# Reading a nanobody interface, swap by swap

A phenylalanine on a helix is the most distinctive residue of this site on the target, a polymerase beta nucleotidyltransferase domain-containing protein from Synergistales. The site also holds other hydrophobic side chains and several aspartates.

Target sequence: MLSDTSLTFIRSVAEEYGAARVWLFGSCLTGPEGEAKDIDLAVEGLSSKDYHAFWDRLLWADELGGKPVDVIRVEDNGFLVPIILDEGAEIYADREPQKIALHRV

Starting nanobody: QLQLVESGGGLVQAGGSMRLSCAASGSIYRYTMGWHRQAPGKQRELVAAIVFSLSRYDDSVKGRFTISRDNTKNTVYLQMNSLKVEDTAVYYCARSDLSGGDDFDYWGQGTQVTVSS

Backbone model:
């Protein structure tokens, strides 16, 4: 699980870069808070260039505990999108007020 | 130029197991890697794909096949269990360069898997 501080930071970066939606998946959904070794994200609505910049902004960030961050660009991984939508948690959407959308903690 | 080399294919009896390997000459980190197969007279089909911790399988192999990778060796694996005659095909390793997700840009030469009854 991610802390509220980490979620707030990810959402602020998503807004800064103009992402449409962001999902959290993998071990961060099911493990104890702060125990996951990696942060796994999927992002929709960024160009390839902005996606790489978005990823670079998050990778090893102190606000995320200096952890590795893996980011999938949804547009590049259409085959895998159904898995993200079924198993992931949407943590950011640009068309809604910012709320924590995690339901699997 | 990225090269992908499959190995581990051969003849196996139905119900048996086999592990395929795909050695890449460059990094596989950040890329979608896939295993495809082409049976005689059929179109090539995606069997399994993996990126980071996310994987997906064709329904015909779900529960029997497992895709995995070792980023330090730039190698992707396909563990095939409970093999059926219908699994007989040439198996190809492929990499997508972050383009469209269902388009693979680099392909291996393939390895034959033959399942005998």
């Amino acid at each position: 699980m991610l802390s509220d501080t980490s979620l707030t930071f990810i959402r602020s970066v998503a807004e800064e870069y103009g992402a449409a939606r962001v999902w959290l998946f993998g071990s961060c959904l099911t493990g104890p808070e702060g125990e996951a070794k990696d942060i796994d994200l999927a992002v929709e609505g960024l160009s390839s260039k902005d996606y790489h910049a978005f990823w670079d902004r998050l990778l090893w960030a102190d606000e995320l505990g200096g952890k590795p961050v893996d980011v999938i660009r949804v547009e590049d991984n259409g085959f895998l999108v159904p898995i993200i939508l079924d198993e992931g948690a949407e943590i950011y959407a640009d068309r809604e007020p910012q709320k924590i959308a995690l339901h699997r903690v | 130029q990225l090269q992908l080399v499959e190995s581990g294919g051969g003849l196996v009896q139905a119900g048996g197991s086999m592990r395929l390997s795909c050695a890449a000459s460059g990094s596989i980190y950040r890329y979608t890697m896939g295993w495809h197969r082409q049976a005689p007279g059929k179109q090539r089909e995606l069997v399994a794909a993996i990126v980071f911790s996310l994987s997906r399988y064709d329904d015909s192999v779900k529960g029997r096949f497992t895709i995995s990778r070792d980023n330090t060796k730039n190698t992707v694996y396909l563990q095939m269990n409970s093999l059926k005659v219908e699994d007989t095909a040439v198996y190809y390793c492929a990499r997508s360069d972050l383009s469209g997700g269902d388009d693979f840009d680099y392909w291996g030469q393939g390895t034959q898997v033959t399942v005998s009854s």

All structures and outcomes here are computed rather than measured, with each swap judged by how it changes a predicted interface. Numbering runs sequentially along each chain, following no antibody scheme. Each nanobody mutant is made from, and compared with, the parent sequence, meaning the best design so far. The starting nanobody has no reliable predicted position on the target.

## L54N

Problem: What happens when Leu54 in CDR2 becomes a polar asparagine?

Solution: The modelled interaction gets weaker. Neither version settles convincingly on the target, so contacts cannot explain why.

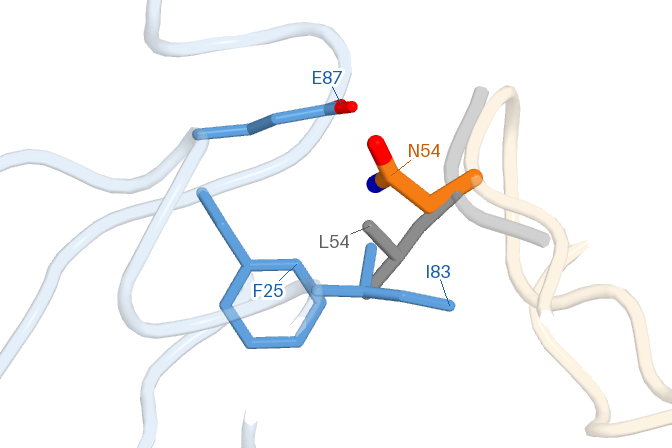
L54N near target Phe25, Ile83 and Glu87, with the old binder laid onto the new pose (old side chain gray, new orange, target blue). Dashes in these pictures mark polar contacts in a single prediction; the description keeps to bonds found in a majority of the models.

## S53Y/G100H

Problem: How does the binder fare with tyrosine replacing Ser53 in CDR2 and histidine replacing Gly100 in CDR3?

Solution: The two rings weaken the modelled interaction, and the binder's placement stays uncertain.

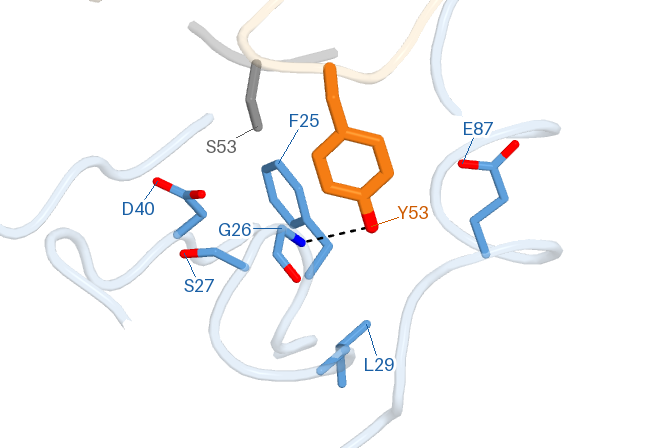
S53Y near target Phe25, Gly26 and Asp40.

## R30Y/T32M

Problem: In CDR1, Arg30 becomes tyrosine and Thr32 methionine. What does a more hydrophobic loop do?

Solution: It gives a weaker modelled interaction, with no dependable structure to interpret.

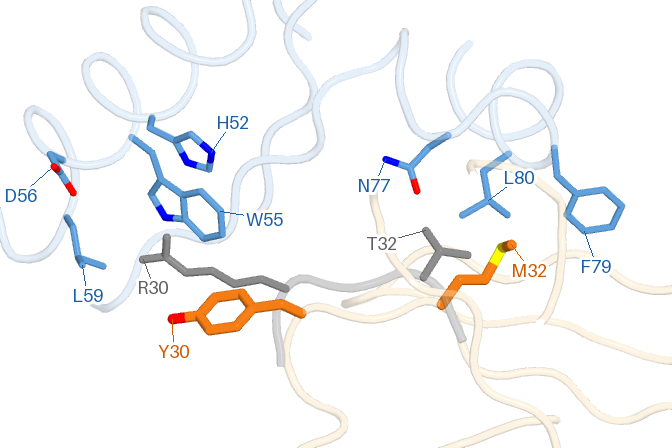
R30Y/T32M near target Trp55, Asn77 and Phe79.

## S53M/G100D

Problem: What if Ser53 becomes methionine and flexible Gly100 an acidic aspartate?

Solution: Predicted binding weakens. The pose remains unresolved, and the starting nanobody is still the parent sequence.

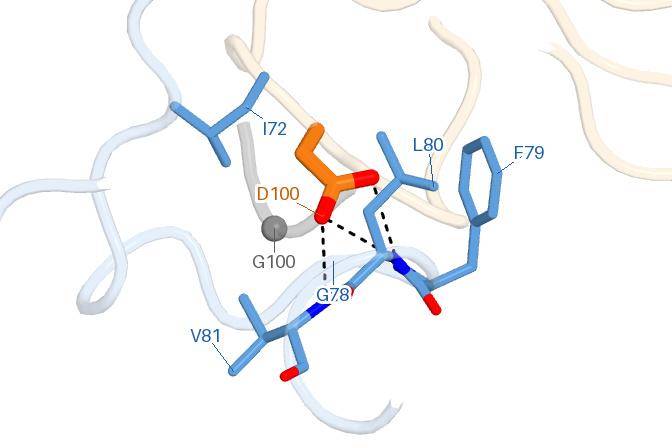
G100D near target Gly78, Phe79 and Leu80, with the old binder laid onto the new pose.

## F52L/R56N

Problem: In CDR2, Phe52 shrinks to leucine and Arg56 to neutral asparagine. What follows?

Solution: The modelled interaction gets far stronger, and both swaps carry forward. A well-defined pose appears, with Leu52 nestled against target Phe25, Asp70 and Ile72. The binder's Asn56 lies against target Phe79 and Ile83 and hydrogen-bonds to the Phe79 backbone. Smaller side chains may let CDR2 approach more closely, though neither swap is tested alone.

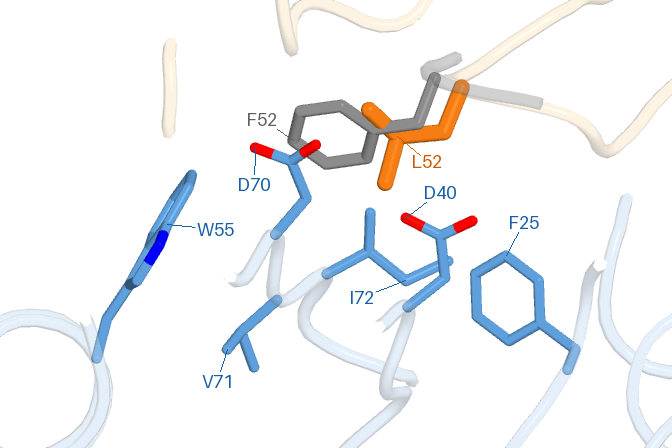
F52L near target Phe25, Asp70 and Ile72.

## R30K

Problem: Does it matter if lysine supplies the positive charge of Arg30?

Solution: The modelled interaction is essentially unchanged. Both side chains rest against target Trp55, suggesting that either long stem suits its ring. The parent sequence keeps arginine.

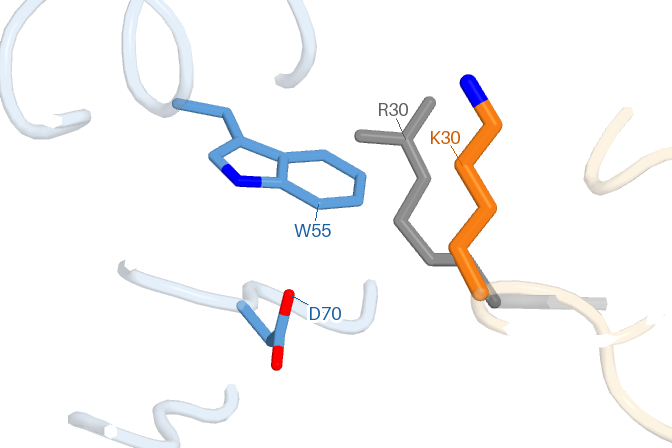
R30K near target Trp55 and Asp70.

## A49T/D58N

Problem: At the ends of CDR2, Ala49 becomes threonine and Asp58 asparagine. What is the effect?

Solution: A much weaker modelled interaction results, and the pose becomes uncertain. In the parent sequence, Ala49 sits against target Phe79, which Asp58 only grazes. A branched threonine may crowd that ring, but either swap could be responsible.

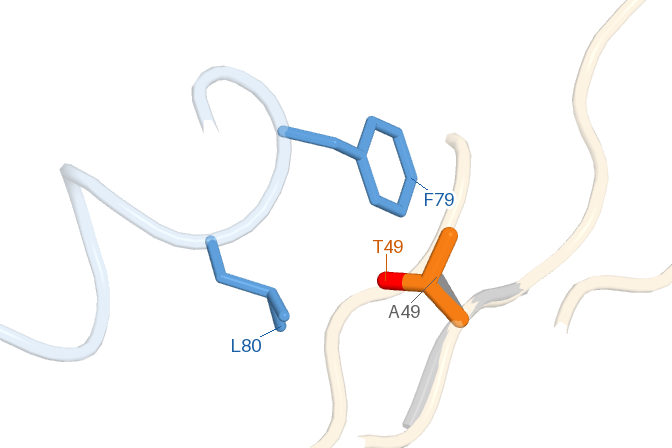
A49T near target Phe79 and Leu80, with the mutant laid onto the earlier pose.

## L54Y/D58T

Problem: How do tyrosine at 54 and threonine at 58 compare with leucine and aspartate?

Solution: Predicted binding weakens sharply, leaving no reliable placement. Leu54 had fitted among target Phe25, Ile83 and Ile84, a hydrophobic patch that may not accommodate a larger, hydroxyl-tipped ring. The share due to D58T is unknown.

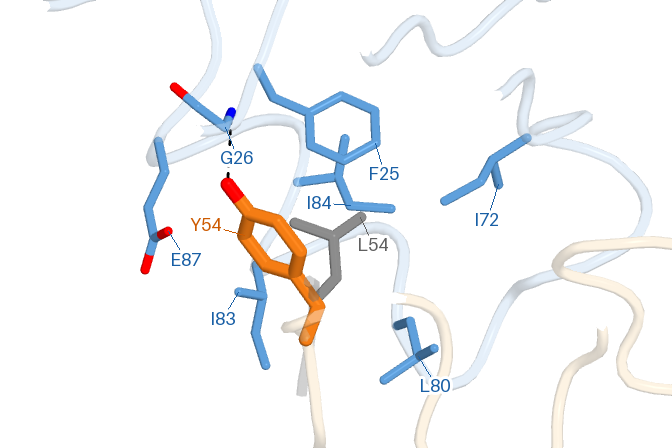
L54Y near target Phe25, Ile83 and Ile84.

## L52R

Problem: What does a positively charged arginine do in place of Leu52?

Solution: It weakens the modelled interaction. Arg52 keeps contact with target Phe25 and forms salt bridges with Asp38, Asp40 and Asp70, but loses Ile72. The new charge pairs apparently fail to repay the lost hydrophobic packing and the cost of shedding water.

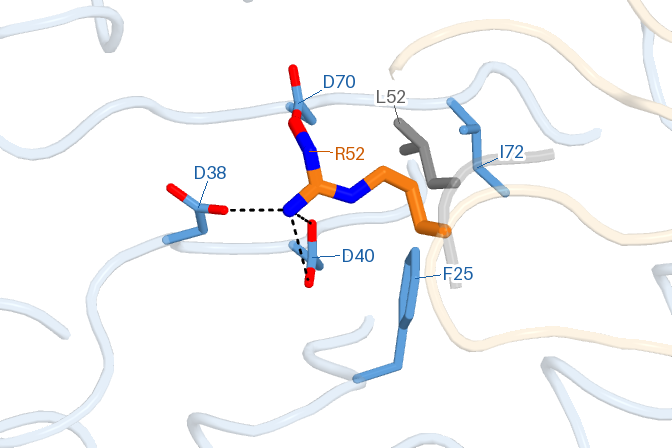
L52R near target Asp38, Asp40, Asp70 and Ile72.

## T32Q

Problem: Thr32 in CDR1 lengthens to glutamine. Which way does the prediction move?

Solution: The modelled interaction gets stronger, and Gln32 joins the parent sequence. Threonine hydrogen-bonded to target Asn77, whereas glutamine reaches the backbone of target Asp76, plausibly thanks to its length. The binder's Gly101 also gains a hydrogen bond to that aspartate, and its Tyr29 settles against target Asp70.

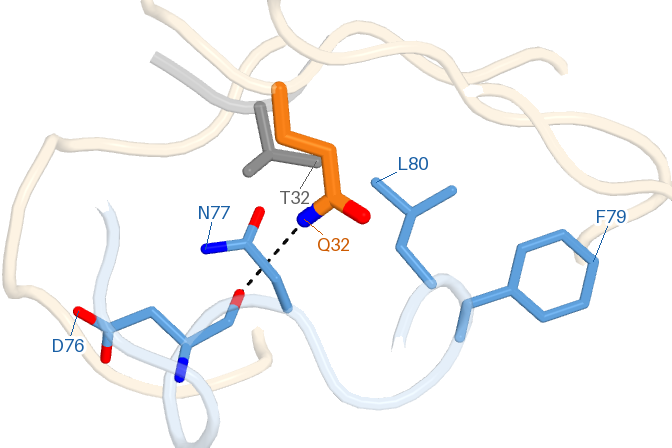
T32Q near target Asp76 and Asn77.

## Q32Y/N56R

Problem: What if Gln32 becomes tyrosine while Asn56 returns to arginine?

Solution: The modelled interaction becomes far weaker, and the pose is no longer trustworthy. Both replaced amides had bonded to the target backbone, at Asp76 and Phe79, where bulkier residues may fit poorly.

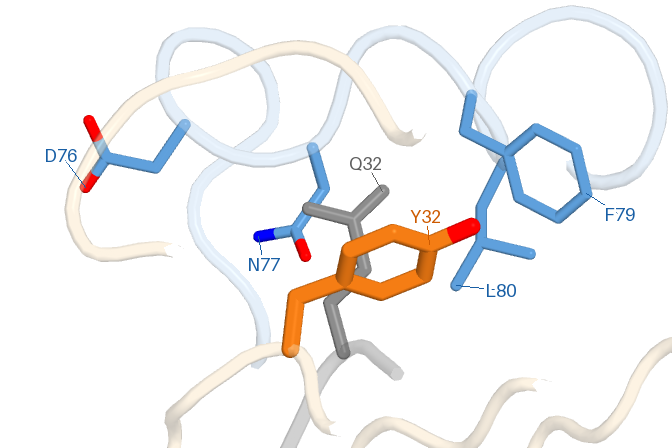
Q32Y near target Asp76, Asn77 and Phe79.

## Q32I/G100Y

Problem: How does isoleucine at 32 fare alongside tyrosine at 100?

Solution: Predicted binding is much weaker. Ile32 touches target Asn77, but its hydrocarbon side chain cannot replace glutamine's hydrogen bond. Tyr100 makes a backbone hydrogen bond to target Asp76, which glycine only brushed, yet this does not rescue the mutant.

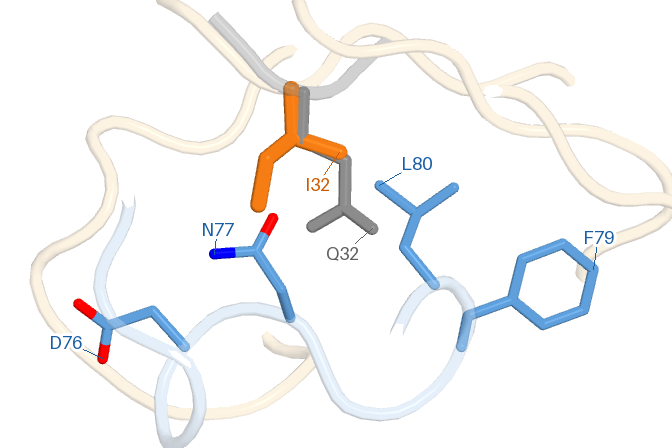
Q32I near target Asp76 and Asn77.

## L52N

Problem: Leu52 becomes asparagine, similar in size but polar. What results?

Solution: The modelled interaction weakens greatly. Asn52 loses target Phe25 and merely skims Asp40, Asp70 and Ile72, while the binder's Gln32 loses its bond to the target backbone. This suggests that leucine's hydrophobic character matters here.

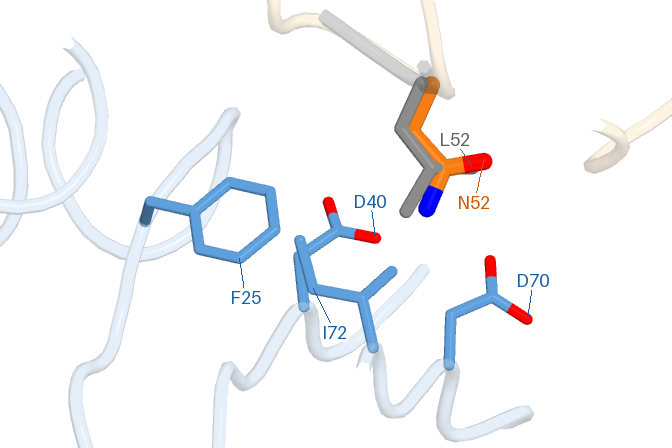
L52N near target Phe25, Asp70 and Ile72.

## A49M/D102Y

Problem: What comes of enlarging Ala49 to methionine and CDR3's Asp102 to tyrosine?

Solution: The modelled interaction gets weaker. Met49 reaches target Leu80 as well as Phe79. Tyr102 lies against target Gly78 and Phe79, trading aspartate's hydrogen bond to the Gly78 backbone for one to the Phe79 backbone. Meanwhile, binder Tyr29 loses target Asp70, and binder Arg30 leaves target Trp55 for Asp38. The added bulk may shift the fit, but the contacts give no clear cause.

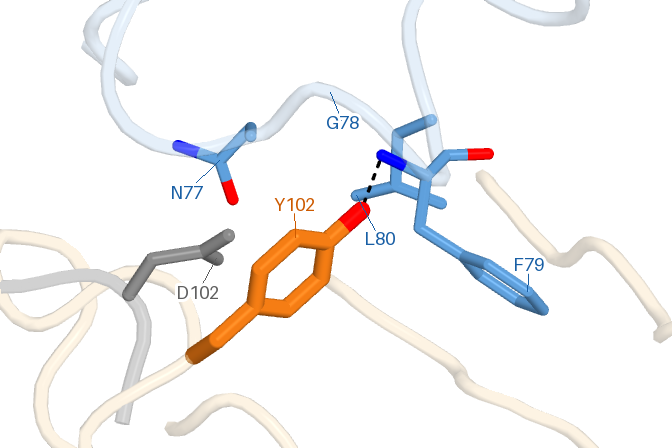
D102Y near target Gly78 and Phe79, with the old binder laid onto the new pose.

## G100R/D102N

Problem: Gly100 becomes arginine and Asp102 asparagine. What does a more positive CDR3 do?

Solution: It strengthens the modelled interaction, and both swaps are kept. Asn102 hydrogen-bonds to the backbones of target Gly78 and Phe79, rests against Asn77, and pairs backbone to backbone with Asp76. An amide can donate as well as accept hydrogen bonds, which may suit this stretch. Arg100, like glycine, hardly meets target Asp76, although its charge could contribute. CDR1 rearranges as in the weaker A49M/D102Y, so that shift alone cannot explain the gain.

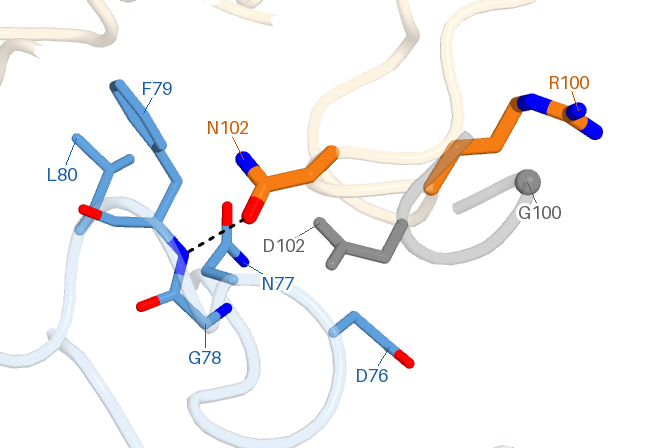
G100R/D102N near target Asp76 through Leu80, with the old binder laid onto the new pose.

## A49W

Problem: What happens when tryptophan replaces Ala49?

Solution: Predicted binding becomes far weaker, with no dependable pose. Alanine's methyl group already meets target Phe79, probably leaving too little room for an indole.

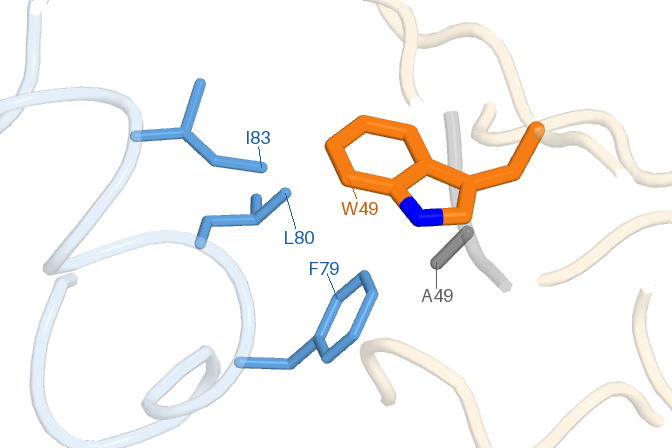
A49W near target Phe79, Leu80 and Ile83.

## L52Y/Y57W

Problem: How does CDR2 respond to tyrosine at 52 and tryptophan at 57?

Solution: The modelled interaction weakens steeply, and the binder's position becomes unclear. Leu52 had fitted against target Phe25, Asp40 and Asp70, while binder Tyr57 scarcely reached target Phe79. Crowding at 52 is plausible, though the swaps are not separated.

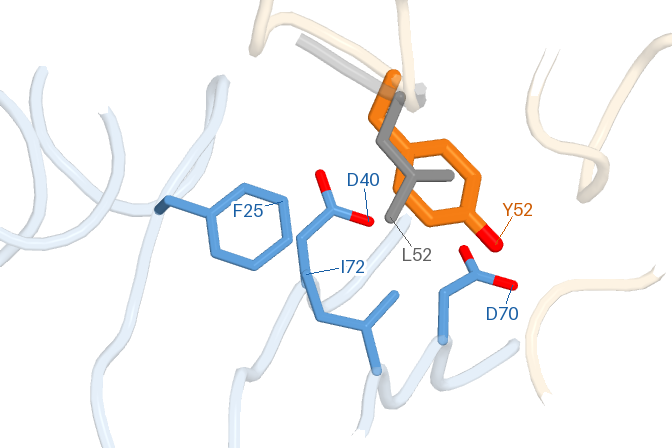
L52Y near target Phe25, Asp40 and Asp70.

## R30S/L52F

Problem: What if Arg30 shortens to serine and Leu52 returns to phenylalanine?

Solution: The modelled interaction is far weaker. Serine loses arginine's salt bridges to target Asp38 and Asp70 and finds no lasting partner. Phe52 keeps target Asp70 but exchanges Phe25 and Asp40 for Trp55 and Ile72, while binder Leu54 slips off target Ile83. Both lost charge and altered packing may contribute.

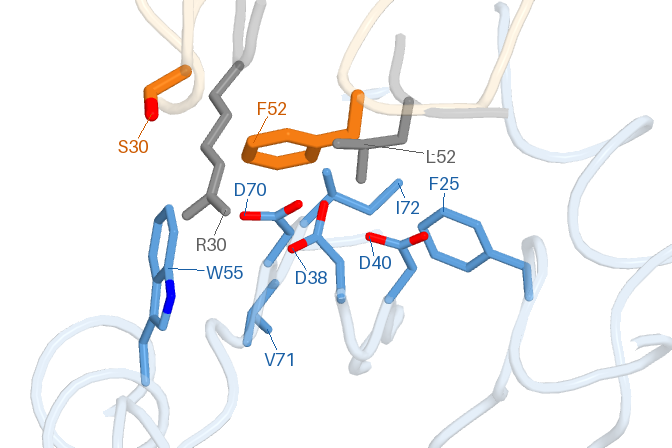
R30S/L52F near target Phe25, Asp38, Trp55 and Asp70.

## What this target wants

The best design overall is T32Q/F52L/R56N/G100R/D102N, with a well-defined modelled interaction far stronger than the starting nanobody's.

Final sequence: QLQLVESGGGLVQAGGSMRLSCAASGSIYRYQMGWHRQAPGKQRELVAAIVLSLSNYDDSVKGRFTISRDNTKNTVYLQMNSLKVEDTAVYYCARSDLSRGNDFDYWGQGTQVTVSS

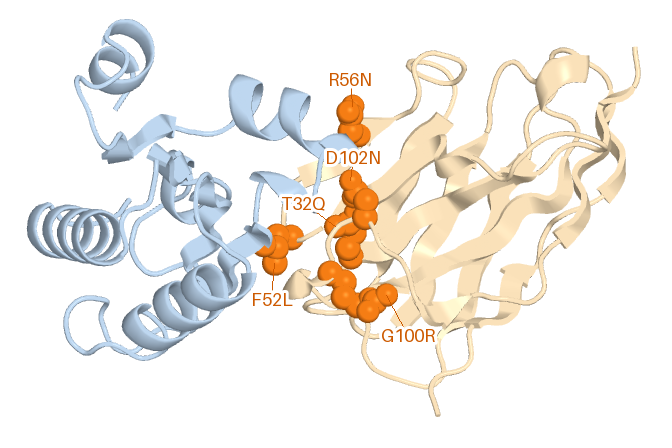
The final complex, with the target pale blue, the binder pale orange and the changed side chains as orange spheres.

The predictions favor a compact hydrophobic CDR2: leucines at 52 and 54 against target Phe25, Val51 against target Ile72 and Leu80, and a small Ala49 joining framework Leu46 at target Phe79.

Around this core they favor neutral amides at binder positions 32, 56 and 102, which hydrogen-bond along target Asp76 to Phe79, largely to its backbone. Binder Tyr29 and Arg30 meet the target's acidic patch at Asp38 and Asp70, while binder Leu98 and Ser99 cover target Trp55 and Tyr51.

The predictions disfavor asparagine or arginine at 52, even with new salt bridges, as well as asparagine at 54 and tryptophan at 49. Aromatics at 32, 52 or 54 and arginine at 56 also look unfavorable, though that evidence comes only from paired swaps.